Side-chain changes in a minibinder designed against a Ruminococcus excisionase-family protein

The site on this target, an excisionase-family DNA binding domain protein from Ruminococcus, posed a mixed chemical problem. Nonpolar side chains on its strands and a nearby loop lay among acidic and basic residues, so a binder had to cover a greasy patch while accommodating charges of both signs. All structures and binding effects described here were computed, and none was measured.

The target sequence was MALTKKSYNKMFKNYPDVVSAKDVAEMVGIGLKKAYRLLRTGEIRAFRCGNTFKAAKIEVIEYIYVRQCAQQKGDDPDKK

The starting design, a 73-residue minibinder, was SDEELRERLREALNLKVLLTSIHEARRQARDPSVSPERRAEIRRQIREHTRKFREGVRALGLDEAEGEALLAQ

Structure prediction before any mutation:
């Protein structure tokens, strides 16, 4: 069952507007190494800050929502 | 429209990310223990993020003088 973007906003209300890779890992429910990969590759829009990344919380929520919707519809190329 | 408002908010939040990244990178570049090579890379990041910040300020129709003041902090 797909949550709405509004529901995700409520779920993550306690995260700051600018999030770190650690925050991304927690929000997406993945390991830190995979979170860095998403940020490095641009799958989540981010900006490098030295050896770390910064991203807008809204971009992380968009990623979660789009990926969830793709999985629910079976539109993910890797699933078909 | 509501979709246009949401997109403007999204871009404004990314400007906040850019500004935060610029200020943190400046602090890192002032660390005397950072190698010359590392400092050069940090300065390159600052230059690129500053360009993107200025582009975003203009694209959103925001006050450019205020944008420059925020960069100077």
């Amino acid at each position: 069952m797909a949550l709405t973007k509004k529901s995700y906003n409520k779920m993550f209300k306690n995260y700051p507007d600018v999030v770190s890779a650690k925050d991304v890992a927690e929000m997406v429910g993945i390991g830190l190494k995979k979170a860095y990969r998403l940020l490095r590759t641009g799958e989540i829009r981010a900006f490098r800050c030295g050896n770390t990344f910064k991203a807008a919380k809204i971009e992380v929520i968009e990623y979660i929502y789009v990926r969830q919707c793709a999985q629910q519809k079976g539109d993910d190329p890797d699933k078909k | 429209s509501d979709e246009e408002l949401r997109e403007r908010l999204r871009e404004a939040l990314n400007l906040k990310v850019l500004l935060t990244s610029i200020h943190e990178a400046r602090r890192q570049a002032r660390d005397p223990s950072v190698s010359p090579e590392r400092r050069a890379e940090i300065r390159r990041q600052i230059r690129e993020h500053t360009r993107k910040f200025r582009e975003g300020v203009r694209a959103l129709g925001l006050d450019e003088a205020e944008g420059e003041a925020l960069l100077a902090q």

The binder's first helix lay across target Val18, Phe47 and Lys54 to Ala56, while its second helix met the stretch from Phe47 to Asn51. Each candidate carried one binder mutation and was compared with the current lead, the best design up to that point.

Mutating leucine 13 to alanine, in the first helix, made the design more likely to bind, by the model. Leu13 had packed against target Asp17 and Ile58, whereas alanine only grazed Ala56 and Ile58. Binder Arg10 traded its packing on target Glu59 for packing and a salt bridge with Glu62, although the second helix lost contacts with target Arg48 and Asn51. The smaller residue may have let the helix settle more favorably. This candidate became the current lead.

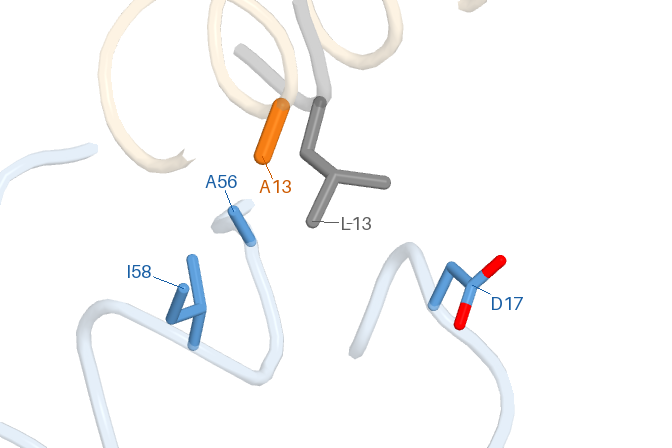
Leucine 13 to alanine near target Asp17, Ala56 and Ile58, with the old side chain gray, the new one orange and target residues blue. Dashes in these pictures mark polar contacts in a single prediction; the discussion ignores those that don't recur across predictions.

Changing serine 21 to glutamate gave a candidate expected to be a much weaker binder. The serine, further along the first helix, had lightly touched target Cys49 and Lys54. Glutamate might have paired with that lysine, but no reliable bound arrangement emerged, suggesting too little room for a longer, charged side chain.

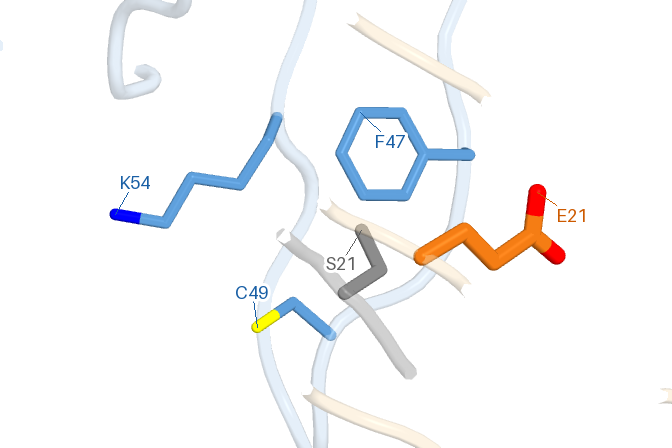
Serine 21 to glutamate beside target Phe47, Cys49 and Lys54.

With asparagine 14 mutated to aspartate, the design was less likely to bind, by the model. Both residues packed on target Arg45 and Phe47, but aspartate exchanged a hydrogen bond to Glu59 for a salt bridge with Arg45. Binder Arg10 also lost its hold on target Ile58 and Glu62. An amide can donate a hydrogen bond to Glu59, whereas a carboxylate would probably repel it.

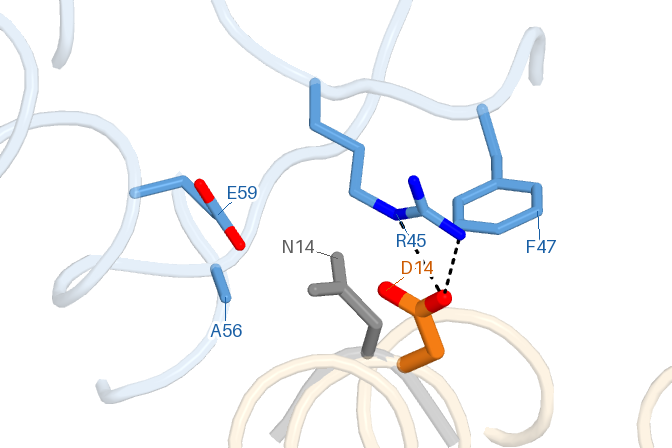
Asparagine 14 to aspartate among target Arg45, Phe47, Ala56 and Glu59.

Arginine 38 to isoleucine, in the second helix, was expected to yield a stronger binder. The arginine had rested on target Gly50, and isoleucine made no lasting contact with the target, but binder Gln45 regained its packing on target Arg48. Any benefit was presumably indirect, perhaps from removing a flexible positive charge near the target's basic residues. The current lead now carried Ala13 and Ile38.

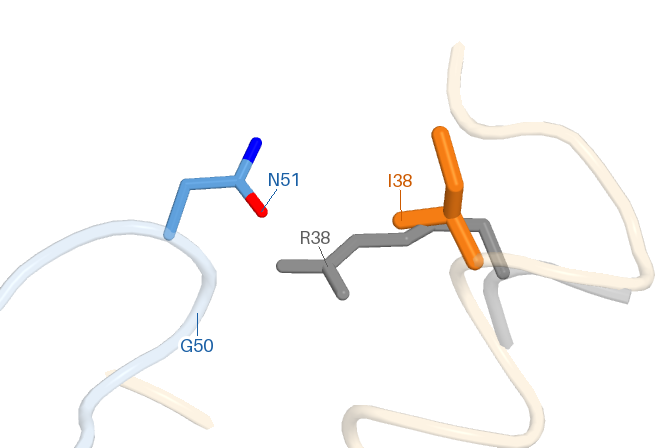
Arginine 38 to isoleucine near target Gly50 and Asn51.

The model judged binding far less likely after mutation of valine 17 to isoleucine. Valine sat at the center of the interface, against target Val18, Phe47, Lys54, Ala55 and Ala56. Isoleucine is only one carbon larger, yet the candidate could not be placed on the target with confidence, which implied a very close fit.

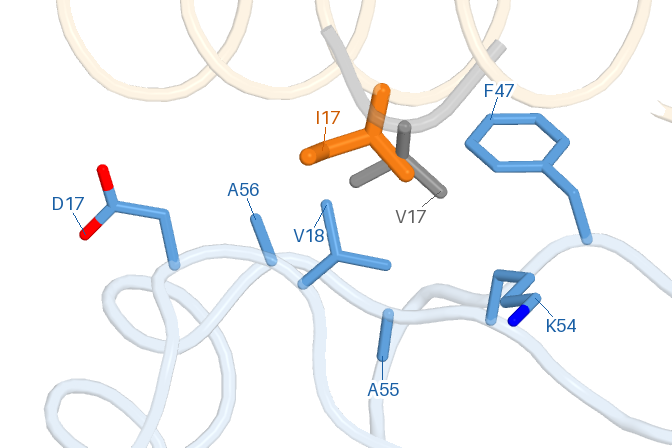
Valine 17 to isoleucine among target Val18, Phe47, Lys54, Ala55 and Ala56.

Replacing leucine 18 with phenylalanine produced what was predicted to be a much weaker binder. Either side chain packed on target Phe47, but with the ring present, binder Glu24, Gln45 and His49 lost their packing on target Lys54, Arg48 and Phe47, respectively. The extra bulk may have displaced its neighbors in both helices.

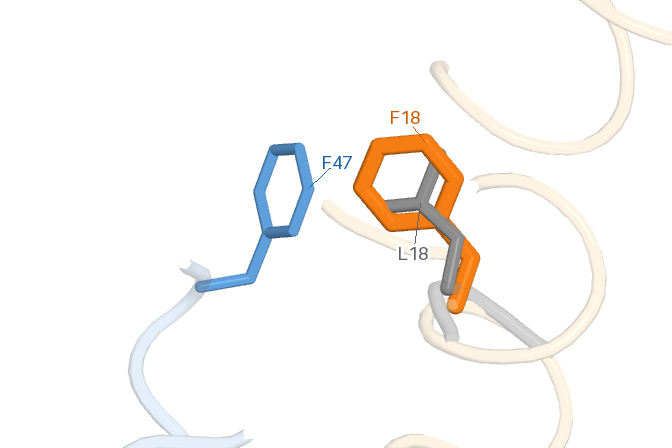
Leucine 18 to phenylalanine against target Phe47.

Mutating arginine 6 to lysine made binding far less likely in the model. Near the start of the first helix, the arginine had formed a salt bridge with target Glu62 despite the like charge of Lys5 close by. Lysine held no stable contact, and packing on target Lys54 and Arg48 was lost elsewhere. Arginine's reach and broad guanidinium group evidently offered something that charge alone did not.

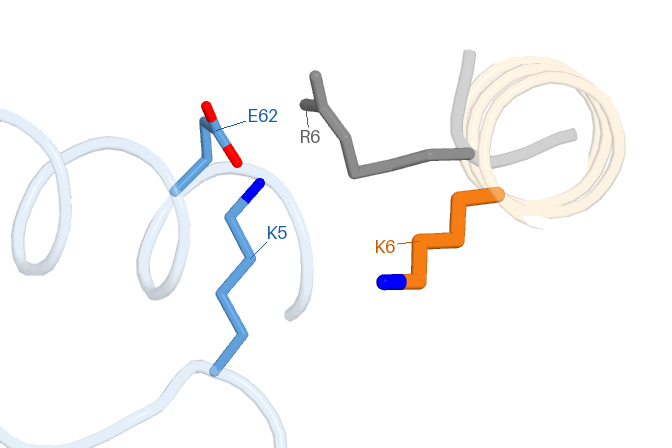
Arginine 6 to lysine near target Lys5 and Glu62.

A weaker binder was expected from glutamate 24 to glutamine. Glutamate had lain against target Cys49 and Lys54 and formed a salt bridge with the lysine, while glutamine made only a hydrogen bond to it. Binder Lys16 and Ser21 also lost packing on target Asp17 and Cys49. The negative charge probably helped secure this end of the helix.

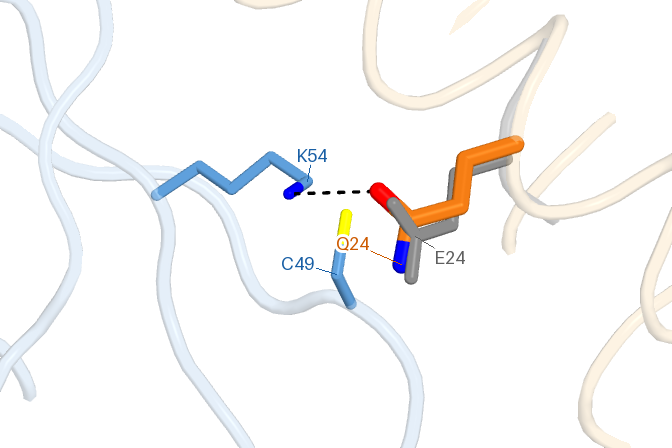
Glutamate 24 to glutamine beside target Cys49 and Lys54.

Threonine 20 to methionine left the design less likely to bind, according to the model. Threonine had packed on target Lys54, whereas methionine leaned on Val18 instead, and neighboring binder Ser21 came away from target Cys49. The long, greasy side chain apparently did not make up for the compact fit it replaced.

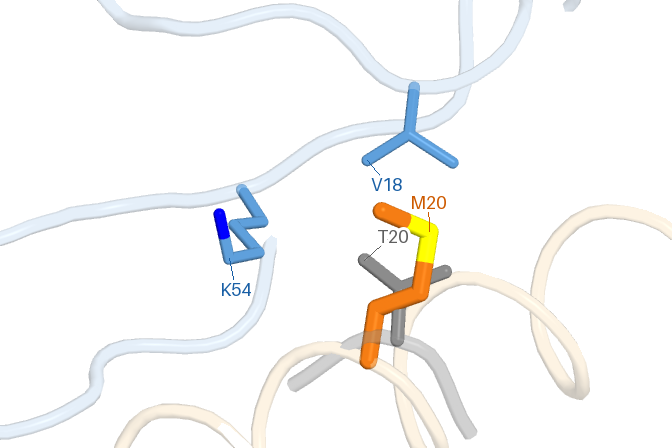
Threonine 20 to methionine near target Val18 and Lys54.

The candidate with glutamate 11 changed to glutamine was expected to be a far weaker binder. Glutamate had formed a salt bridge with Arg45 in a target loop, and its neutral counterpart found no lasting partner. Because the two are similar in size and no other contacts were lost, the missing charge was the likely cause.

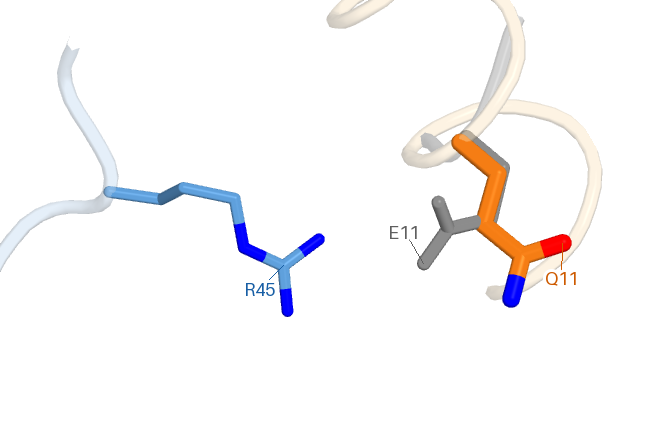
Glutamate 11 to glutamine opposite target Arg45.

Mutation of histidine 49 to tyrosine, in the second helix, made the design much less likely to bind, by the model. Tyrosine retained both the packing on target Phe47 and the hydrogen bond to the Arg48 backbone. Elsewhere, binder Glu24 lost its salt bridge with target Lys54, and binder Ser21 and Gln45 lost packing on target Cys49 and Arg48. The larger ring may have kept its own contacts by shifting the rest of the binder.

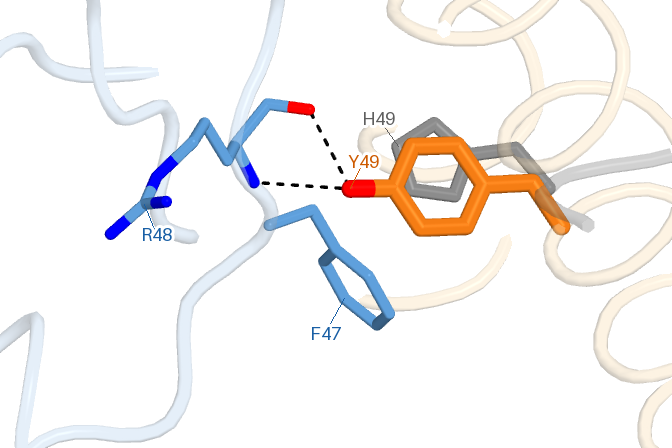
Histidine 49 to tyrosine beside target Phe47 and Arg48.

Glutamine 45 to histidine was predicted to give a much weaker binder. One turn from His49, glutamine had packed on target Arg48 and hydrogen-bonded to the backbone of Gly50. With histidine the model found no dependable complex, possibly because a shorter, stiffer side chain could not reach that backbone in the same way.

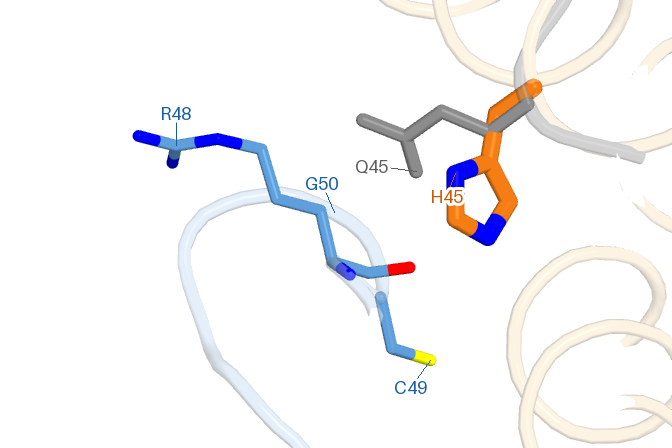
Glutamine 45 to histidine, laid onto the earlier design's pose, near target Arg48, Cys49 and Gly50.

Returning alanine 13 to leucine, now with Ile38 present, made binding far less likely by the model's estimate. Leucine packed on target Ile58, where alanine had only brushed Ala56 and Ile58, and binder Arg10 recovered its packing on target Glu59. These added contacts did not explain the decline, but both comparisons at this position favored the smaller residue.

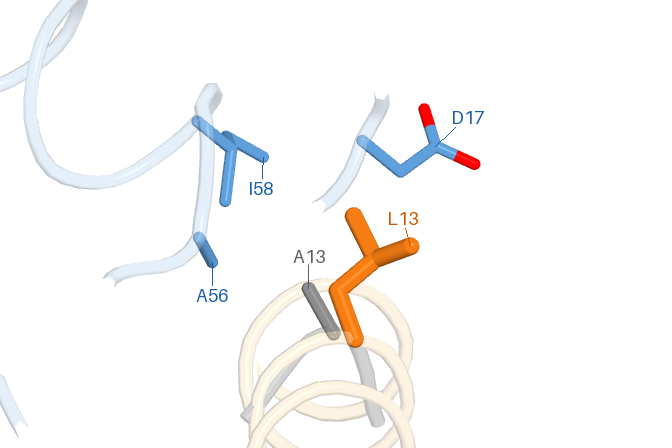
Alanine 13 to leucine near target Asp17, Ala56 and Ile58.

For valine 17 to tryptophan, the expectation was a far weaker binder. No credible complex was obtained. The indole ring was presumably much too large for the space that valine filled between target Val18, Phe47 and the strand from Lys54 to Ala56.

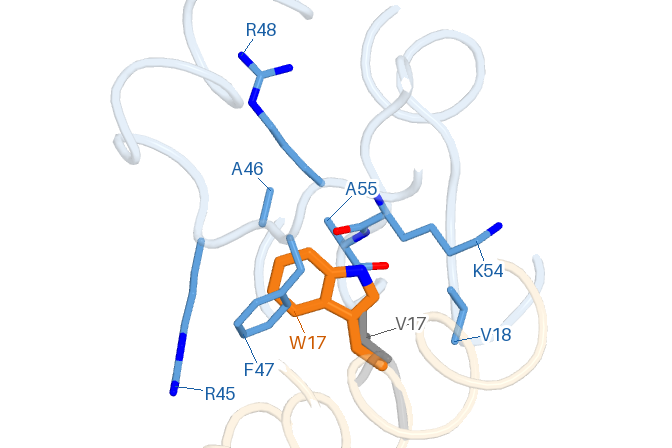
Valine 17 to tryptophan, laid onto the earlier design's pose, among target Val18, Phe47, Lys54 and Ala55.

When serine 21 was mutated to tyrosine, the design became far less likely to bind in the model. Serine had packed on target Cys49 in the current lead, and the tyrosine candidate had no well-defined position on the target. Since an acid and an aromatic residue fared alike here, size seemed the common obstacle.

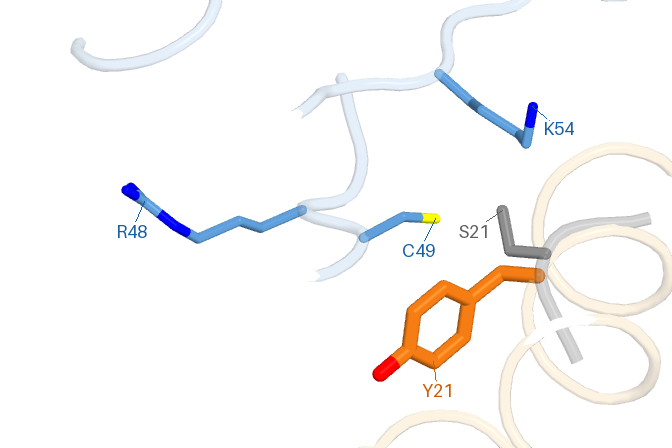
Serine 21 to tyrosine beside target Arg48, Cys49 and Lys54.

Changing histidine 49 to asparagine gave a candidate expected to be a much stronger binder. Asparagine kept the hydrogen bond to the backbone of target Arg48 but gave up histidine's packing on Phe47. Binder Lys52 now packed on that ring, and binder Gln45 gained packing on target Gly50. Taken with the tyrosine result, this suggested that a compact hydrogen-bonding group let the second helix seat better. Asn49 joined Ala13 and Ile38 in the current lead.

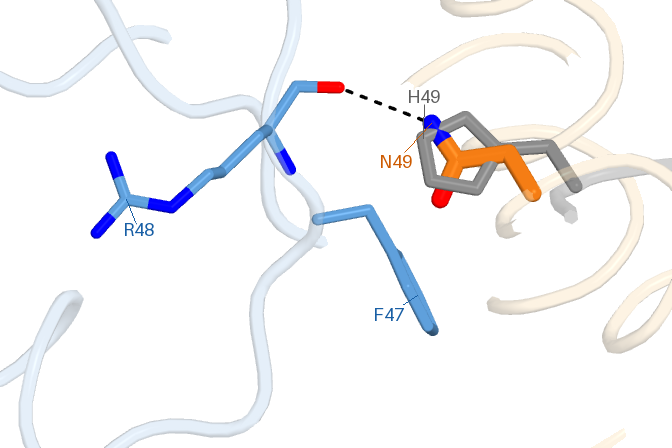
Histidine 49 to asparagine beside target Phe47 and Arg48.

In this lead, valine 17 to glutamate made the design much less likely to bind, by the model. Valine's packing around target Val18, Phe47 and Ala56 gave way to an unresolved complex. Besides being longer, glutamate would probably have had to bury its charge against a largely nonpolar surface.

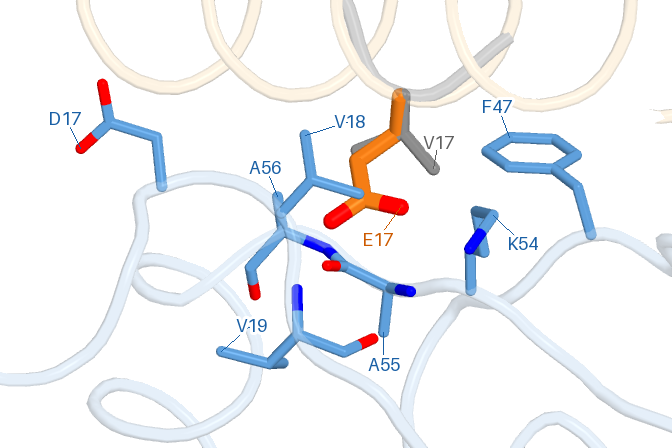
Valine 17 to glutamate, laid onto the earlier design's pose, among target Val18, Phe47, Lys54 and Ala56.

Valine 17 to tryptophan, retested with Asn49 present, was again expected to be a far weaker binder. Valine had kept its contacts with target Val18, Phe47 and Lys54 to Ala56, whereas tryptophan yielded no trustworthy placement. The smaller residue in the second helix had apparently freed no room at the center.

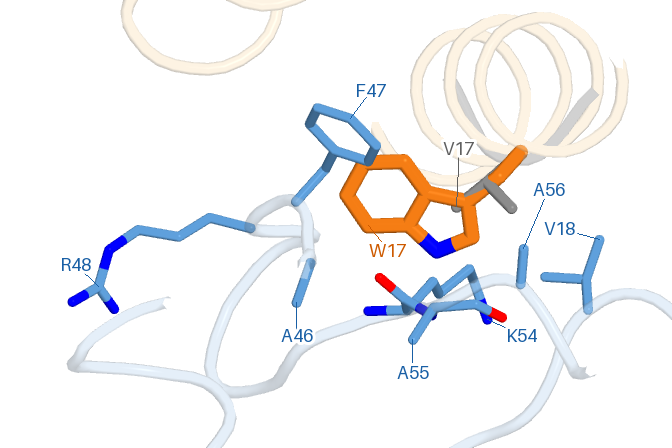
Valine 17 to tryptophan, laid onto the pose of the earlier Asn49 design, among target Val18, Phe47, Lys54 and Ala56.

The best design overall combined leucine 13 to alanine, arginine 38 to isoleucine and histidine 49 to asparagine. Its interface was modelled with confidence, and it was expected to be a much stronger binder than the starting design.

Its sequence was SDEELRERLREAANLKVLLTSIHEARRQARDPSVSPEIRAEIRRQIRENTRKFREGVRALGLDEAEGEALLAQ

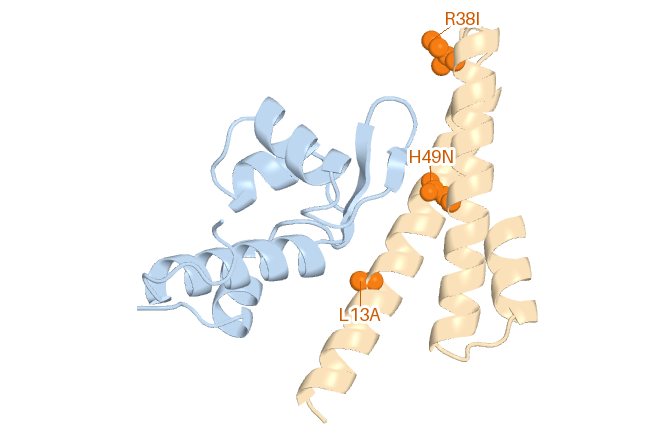
The final complex, with the target pale blue, the binder pale orange and the side chains that differ from the start as orange spheres.

For this target, the predictions favored a compact core on the binder's first helix: valine at 17 over target Val18, Phe47 and Ala56, leucine at 18 against Phe47, and small residues at 13, 20 and 21. Around it they favored specific polar partners, namely binder Arg6 for target Glu62, Glu11 for Arg45, neutral Asn14 for Glu59, and Glu24 beside Lys54, although that pair showed packing without a salt bridge in the final model. Binder Arg10 and Lys16 formed salt bridges with target Glu59 and Glu62 and with Asp17, respectively, but were never varied. On the second helix, the model preferred the amides Gln45 and Asn49, hydrogen-bonded to the backbone of target Gly50 and Arg48, and isoleucine over arginine at 38. It disfavored added bulk at binder positions 13, 17, 18, 20, 21 and 49, a ring at 45, an acid at 14 or 17, lysine at 6, and loss of the negative charge at 11 or 24.